Substitutions in a minibinder against an MD-2-related lipid-recognition protein

The target is an MD-2-related lipid-recognition domain-containing protein from Opisthorchiidae.

Target sequence: MRVQHTLLLLTTAFTFVRADIVTYTDCGSTLTVKSVSVEPCSTTPCVLKRGGSATMSIVFQANENAGLPGDAEVQGIKWGIPFSFGLNDPQICGDVQPSCPLQSGQWYTYTKTVSIASWYPAVYATVRWRLKNTNGESMVCVEIPVELA

Starting binder: NKQERRELLYMVAWLKMIIVRLKNKTKDEDVKEKYREIIKLLEKLGDEDNTKQDQKEYINQIIDLLEKIAKKAGDEEKYTVEKIIEELEEAL

Computed backbone of the complex, before any changes:
Amino acid sequence: MRVQHTLLLLTTAFTFVRADIVTYTDCGSTLTVKSVSVEPCSTTPCVLKRGGSATMSIVFQANENAGLPGDAEVQGIKWGIPFSFGLNDPQICGDVQPSCPLQSGQWYTYTKTVSIASWYPAVYATVRWRLKNTNGESMVCVEIPVELA
Amino acid sequence: NKQERRELLYMVAWLKMIIVRLKNKTKDEDVKEKYREIIKLLEKLGDEDNTKQDQKEYINQIIDLLEKIAKKAGDEEKYTVEKIIEELEEAL
């Protein structure tokens, strides 16, 4: 019976290419982004539960003109309309390893856990995560498709 | 039908969240009051007892208020308001 082979193919499709790393769109990063990871994320779009949490990790390389790190910003985008979500302690330098200051040629991992309010609407949206320098320029800008469930 | 109802409720919820943010950001009390009125109309729009005619009337009233806000708005607020108008016009 072909049912087991179909289930194996569906299981392979559901287990994703990379468990921790997600496909993202670059939205104007001035630094090199190596990878984006979201936990939990098992599909595209990432399904994030309202009332739960999500952890974002971004691996990037600083260059000579990175500037001084400022704040991260997280937006949900639907119909071309951005909606900014507040971050507790948005300062980038509290959330990178190794610690600031950023040194040219060095690789960094930004990691942030956010709570997803239970009152948010169930919706498909694009999440844009920016790591901005103190001049407001996006050192890192990444977008991922998300379903709030 | 159930699919159309679900899509309407998602639109109402998302727009209400945006409008509340715009209301809280503006310092113009006349504009703030128009946003309050839009929030009330969005809540009425989501009422399960509405006819299609009721929905059209609420949507048109929201659009009229948004057009008045857009005339006074700075560039960023005007862009957002005009995008909302476009989405509401698609729903008519």

Nothing here is measured in a laboratory: every structure and every change in binding is a computed prediction.

The binder's Ile18, on helix 1, rests against the target's Ile81. Is predicted binding better after I18R, or not? It is far worse. The candidate cannot be placed on the target with confidence, so its contacts are unknown. A charged arginine probably fits badly where isoleucine meets another hydrophobic side chain. The starting binder remains the incumbent, the best design so far and the base for the next substitution.

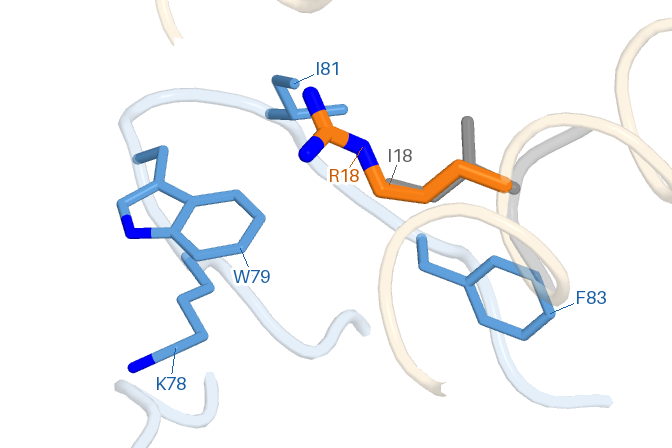
I18R, laid onto the earlier pose near target Lys78, Trp79, Ile81 and Phe83, with the old side chain gray, the new one orange and target residues blue. The close-ups each come from a single predicted structure, whose polar contacts are dashed; a bond that most other predictions lack is treated as absent in the text.

Leu15, on the same binder helix, touches the target's Trp79. In what direction, if any, would L15Y move binding? Downward, by prediction, so leucine stays. No reliable placement emerges, though tyrosine's rigid ring may be too bulky beside the tryptophan.

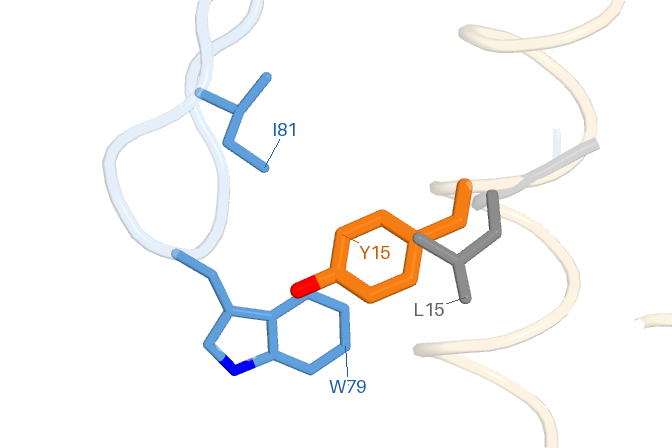
L15Y beside target Trp79 and Ile81.

On helix 4, the binder's Tyr79 just grazes the target's Gly80. What does Y79P do to affinity? It leaves predicted affinity about the same, and is not kept. Proline makes no lasting contact, while binder Tyr10 gains one with target Val123, and binder Ile84 with target Ile81. The tyrosine seems to contribute little in this design.

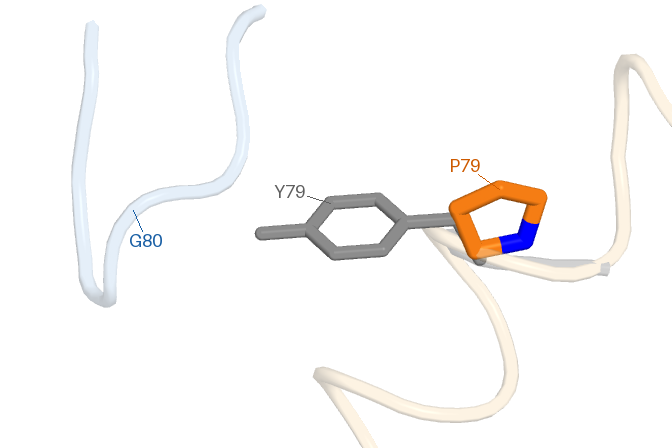
Y79P beside target Gly80.

The binder's Ile84, also on helix 4, only brushes the target's Ile81. Is binding better after I84A? Predicted binding is roughly unchanged, and the incumbent stands. The binder shifts, bringing its Ala84, Ile18 and Lys83 against target Trp79. Meanwhile its Met11 leaves that tryptophan, its Lys83 leaves target Ile81, and its Arg21 loses a hydrogen bond to the backbone of target Ser84. The gains and losses may cancel.

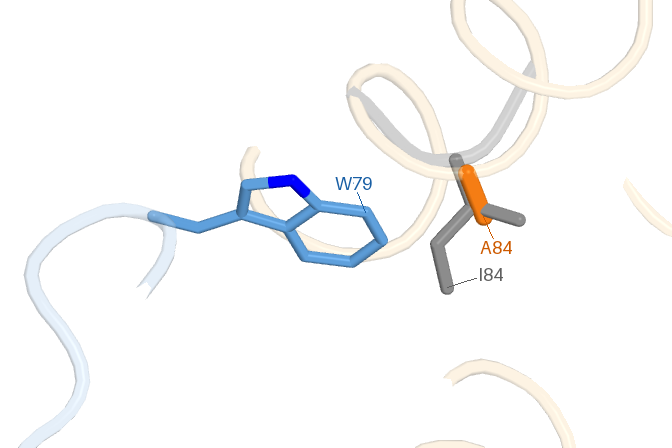
I84A near target Trp79, with the old binder laid onto the new pose.

Further along helix 4, binder Glu87 lies against target Trp79. Which way, if any, would E87K move binding? Upward in the prediction, making this candidate the incumbent. Lysine touches the same tryptophan, and a positive charge plausibly suits that electron-rich ring better than a negative one. Other contacts rearrange and may contribute. Binder Tyr10 moves from target Ala122 to Val123, binder Trp14 and Ile18 gain target Ile77 and Phe83 respectively, and binder Leu15 and Lys83 lose target Trp79 and Ile81.

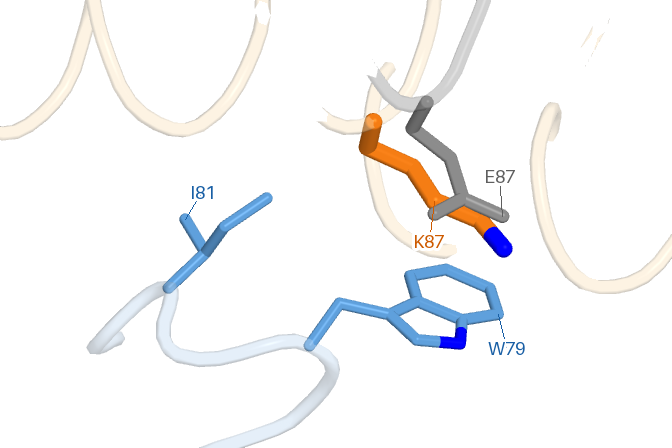
E87K beside target Trp79 and Ile81.

Back on helix 1, binder Arg21 leans on target Phe83 and hydrogen-bonds to the backbone of target Ser84. What does R21P do to affinity? It lowers the predicted affinity and is dropped. Proline still touches the phenylalanine but cannot make the hydrogen bond, and it probably strains the helix. Binder Tyr10 and Trp14 lose target Val123 and Phe83 respectively, and binder Glu76 comes close to the like-charged target Glu73.

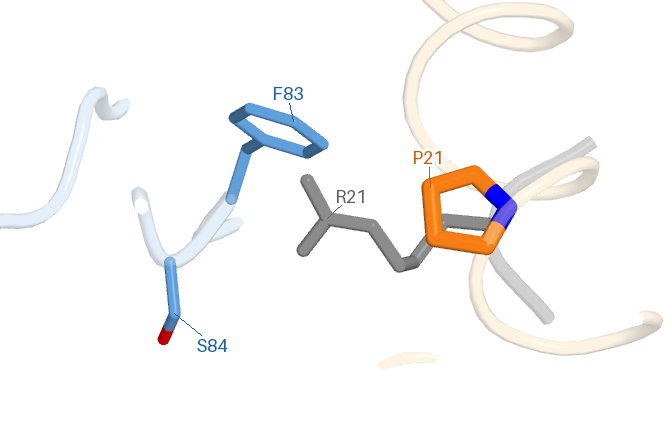
R21P beside target Phe83 and Ser84.

The incumbent's Lys87 sits against target Trp79. Is binding better after K87Y, or not? It is predicted to be worse. Tyrosine touches both Trp79 and Ile81 of the target, and contacts appear elsewhere, including binder Tyr79 with target Pro82. The added packing does not explain the decline, which may reflect the lost positive charge.

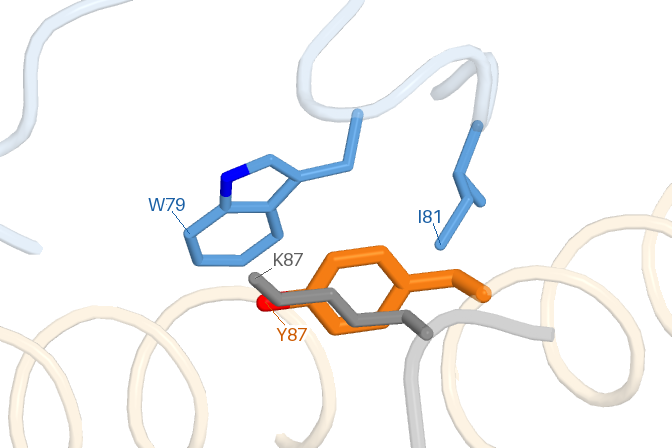
K87Y beside target Trp79 and Ile81.

In what direction would K87M, which replaces that same lysine beside target Trp79, move binding? Downward, as modelled, so lysine stays. Methionine reaches target Trp79 and Ile81, while binder Tyr10 loses target Val123 and binder Lys83 loses target Gly80. Methionine is long and flexible like lysine, but neutral. With glutamate and tyrosine also trailing lysine, positive charge is the likeliest advantage here.

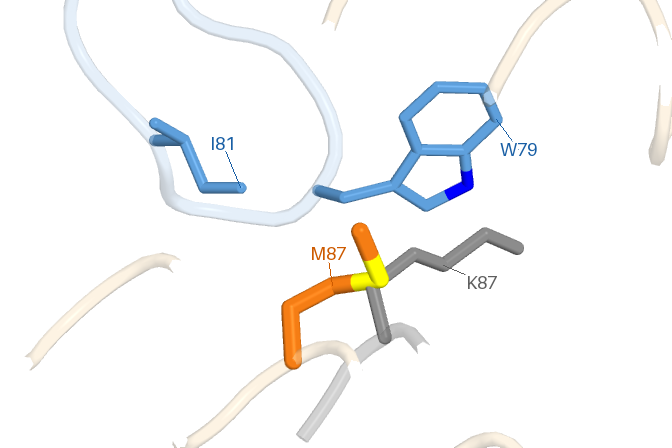
K87M beside target Trp79 and Ile81.

One turn earlier on helix 4, binder Lys83 touches Gly80 in a target loop. What does K83H do to affinity? It lowers the computed affinity, and the incumbent holds. Histidine contacts target Ile81 instead, and binder Trp14 parts from target Phe83. A shorter, mostly neutral ring may be a poor stand-in for lysine.

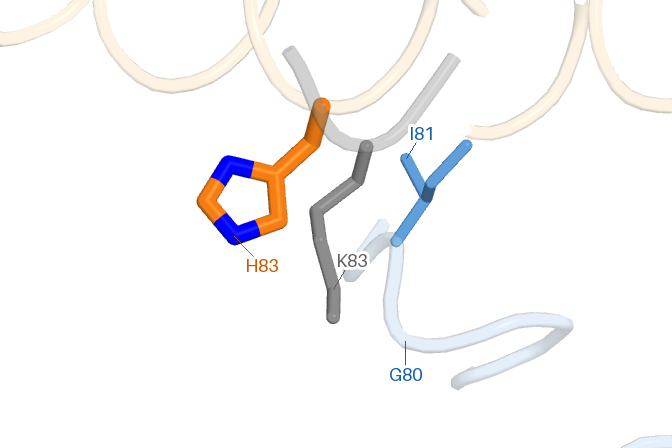
K83H beside target Gly80 and Ile81.

Is binding better after K83R, which gives the lysine touching target Gly80 over to arginine? It is predicted to be about the same, so lysine is retained. Arginine moves to target Ili81's side just as histidine does, so that switch alone cannot account for histidine's result. The position appears to prefer a long, positive side chain.

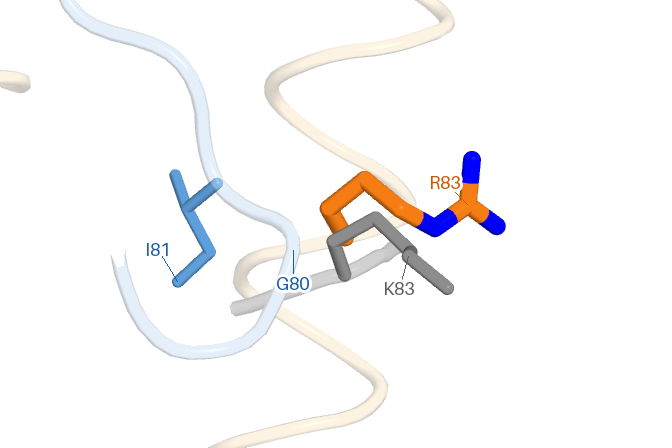
K83R beside target Gly80 and Ile81.

Binder Lys25, late in helix 1, has no persistent contact with the target. Which way, if any, would K25Q move binding? Predicted binding rises, and this candidate becomes the incumbent. Glutamine has no persistent contact in this candidate either, although binder Tyr79 now meets target Pro82. The effect may be indirect, as the contacts offer no clear explanation.

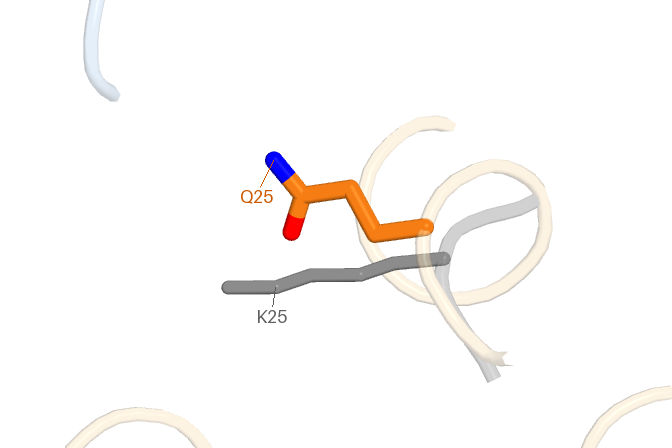
K25Q, with no target residue near enough to draw.

Binder Arg21 still touches target Phe83 and hydrogen-bonds to the backbone of target Ser84. What does R21L do to affinity? It raises predicted affinity greatly, giving a new incumbent. Leucine gives up the hydrogen bond but nestles against both Phe83 and Phe85 of the target. It probably succeeds by offering those rings a hydrophobic partner while, unlike proline, supporting the helix. Further away, binder Tyr10 gains contact with target Lys78 and Trp79 and hydrogen-bonds to that lysine, while binder Trp14 loses target Gly76, Ile77 and Pro121.

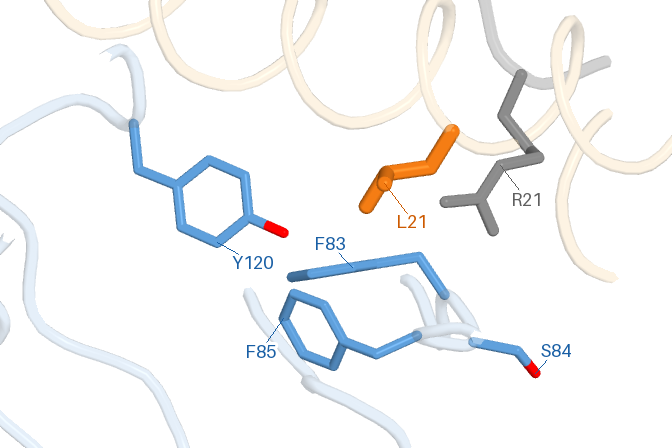
R21L among target Phe83, Ser84, Phe85 and Tyr120.

Binder Asp30, on helix 2, makes no regular contact with the target. Is binding better after D30E, or not? It is essentially unchanged in the prediction, and aspartate stays. Glutamate does not engage the target either, and it keeps the same charge, which probably explains the indifference.

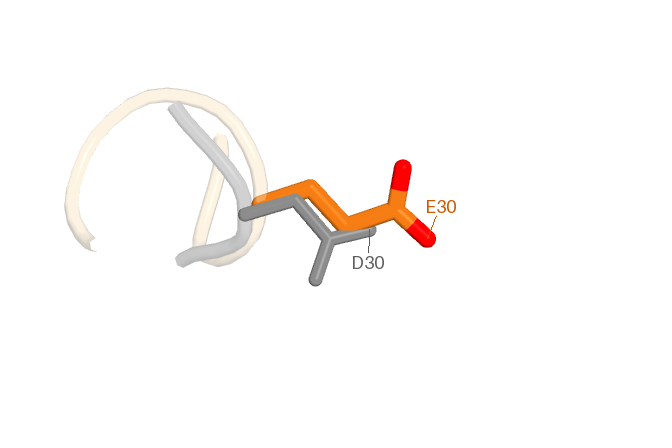
D30E, with no target residue near enough to draw.

On helix 1, binder Tyr10 touches target Lys78, Trp79 and Val123, and hydrogen-bonds to the lysine. In what direction, if any, would Y10F move binding? Sharply downward, by prediction, so tyrosine stays. Phenylalanine keeps the same packing partners but lacks the hydroxyl and loses the hydrogen bond. That strongly suggests the bond matters.

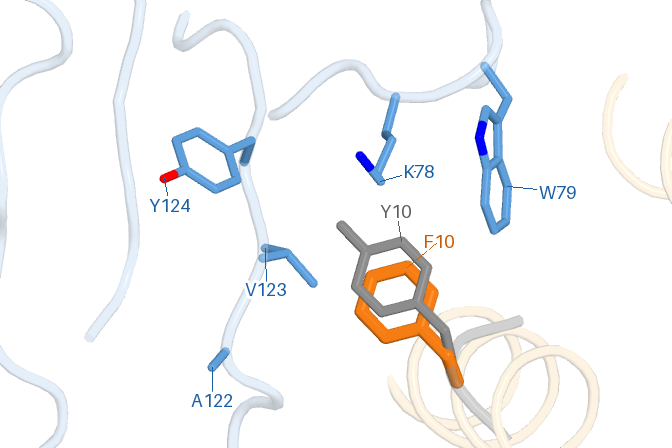
Y10F among target Lys78, Trp79, Ala122, Val123 and Tyr124.

One turn along, binder Trp14 spreads across target Lys78, Trp79, Phe83, Val123 and Ala125. What does W14V do to affinity? It raises predicted affinity by a wide margin, and the substitution is kept. Valine retains only target Lys78, Trp79 and Val123, while binder Leu15 regains its contact with that tryptophan. The large indole may crowd the interface, with valine letting the helix settle more comfortably.

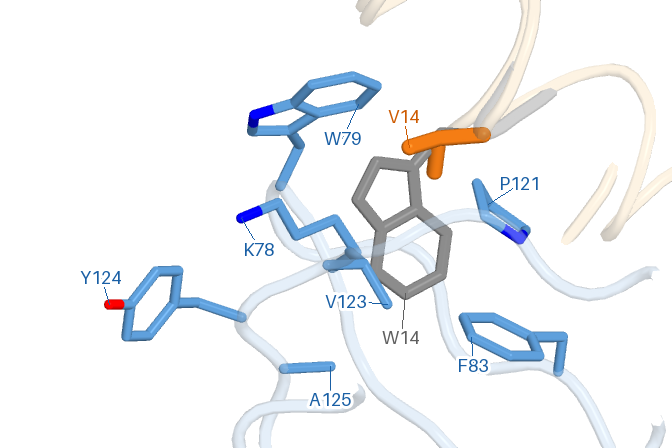
W14V among target Lys78, Trp79, Phe83, Pro121, Val123, Tyr124 and Ala125.

The best design overall carries E87K, K25Q, R21L and W14V. It is predicted to bind far better than the starting binder, and its interface is modelled with confidence.

Final binder: NKQERRELLYMVAVLKMIIVLLKNQTKDEDVKEKYREIIKLLEKLGDEDNTKQDQKEYINQIIDLLEKIAKKAGDEEKYTVEKIIEKLEEAL

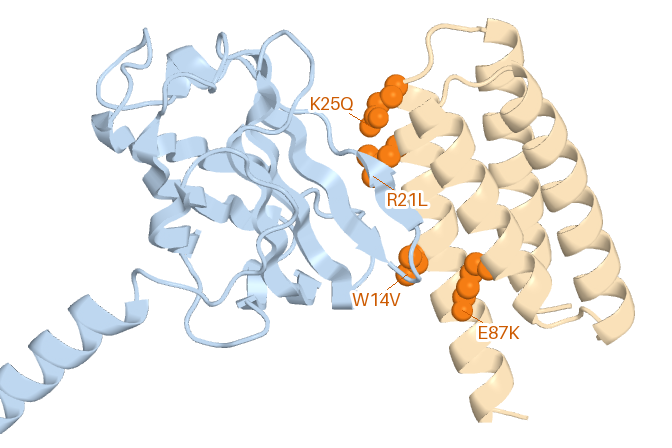
The whole final complex, with the target pale blue, the binder pale orange and the side chains that differ from the start as orange spheres.

What, then, does this target want? The predictions favor a mostly hydrophobic face on helix 1, laid across the target's Lys78 to Phe85 and Trp119 to Val123. On the binder, they favor tyrosine at 10 to hydrogen-bond with target Lys78, compact valine at 14, and aliphatic side chains at 15, 18 and 21 against target Trp79, Ile81, Phe83 and Phe85. Binder Met11, Ala13, Met17 and Val20 complete that face, though no candidate varies them. Glutamine is preferred to lysine at 25, and in the final model it hydrogen-bonds to the backbone of target Ser84. On helix 4, the predictions favor long, positive side chains beside the target's Trp79 to Ile81: lysine at 87, and lysine or arginine at 83.

They disfavor arginine at binder position 18, bulky rings at 14 and 15, proline at 21, histidine at 83, glutamate, tyrosine or methionine at 87, and loss of the hydroxyl at 10. A side chain of suitable size and chemistry can be predicted to do better here than one that touches more of the target.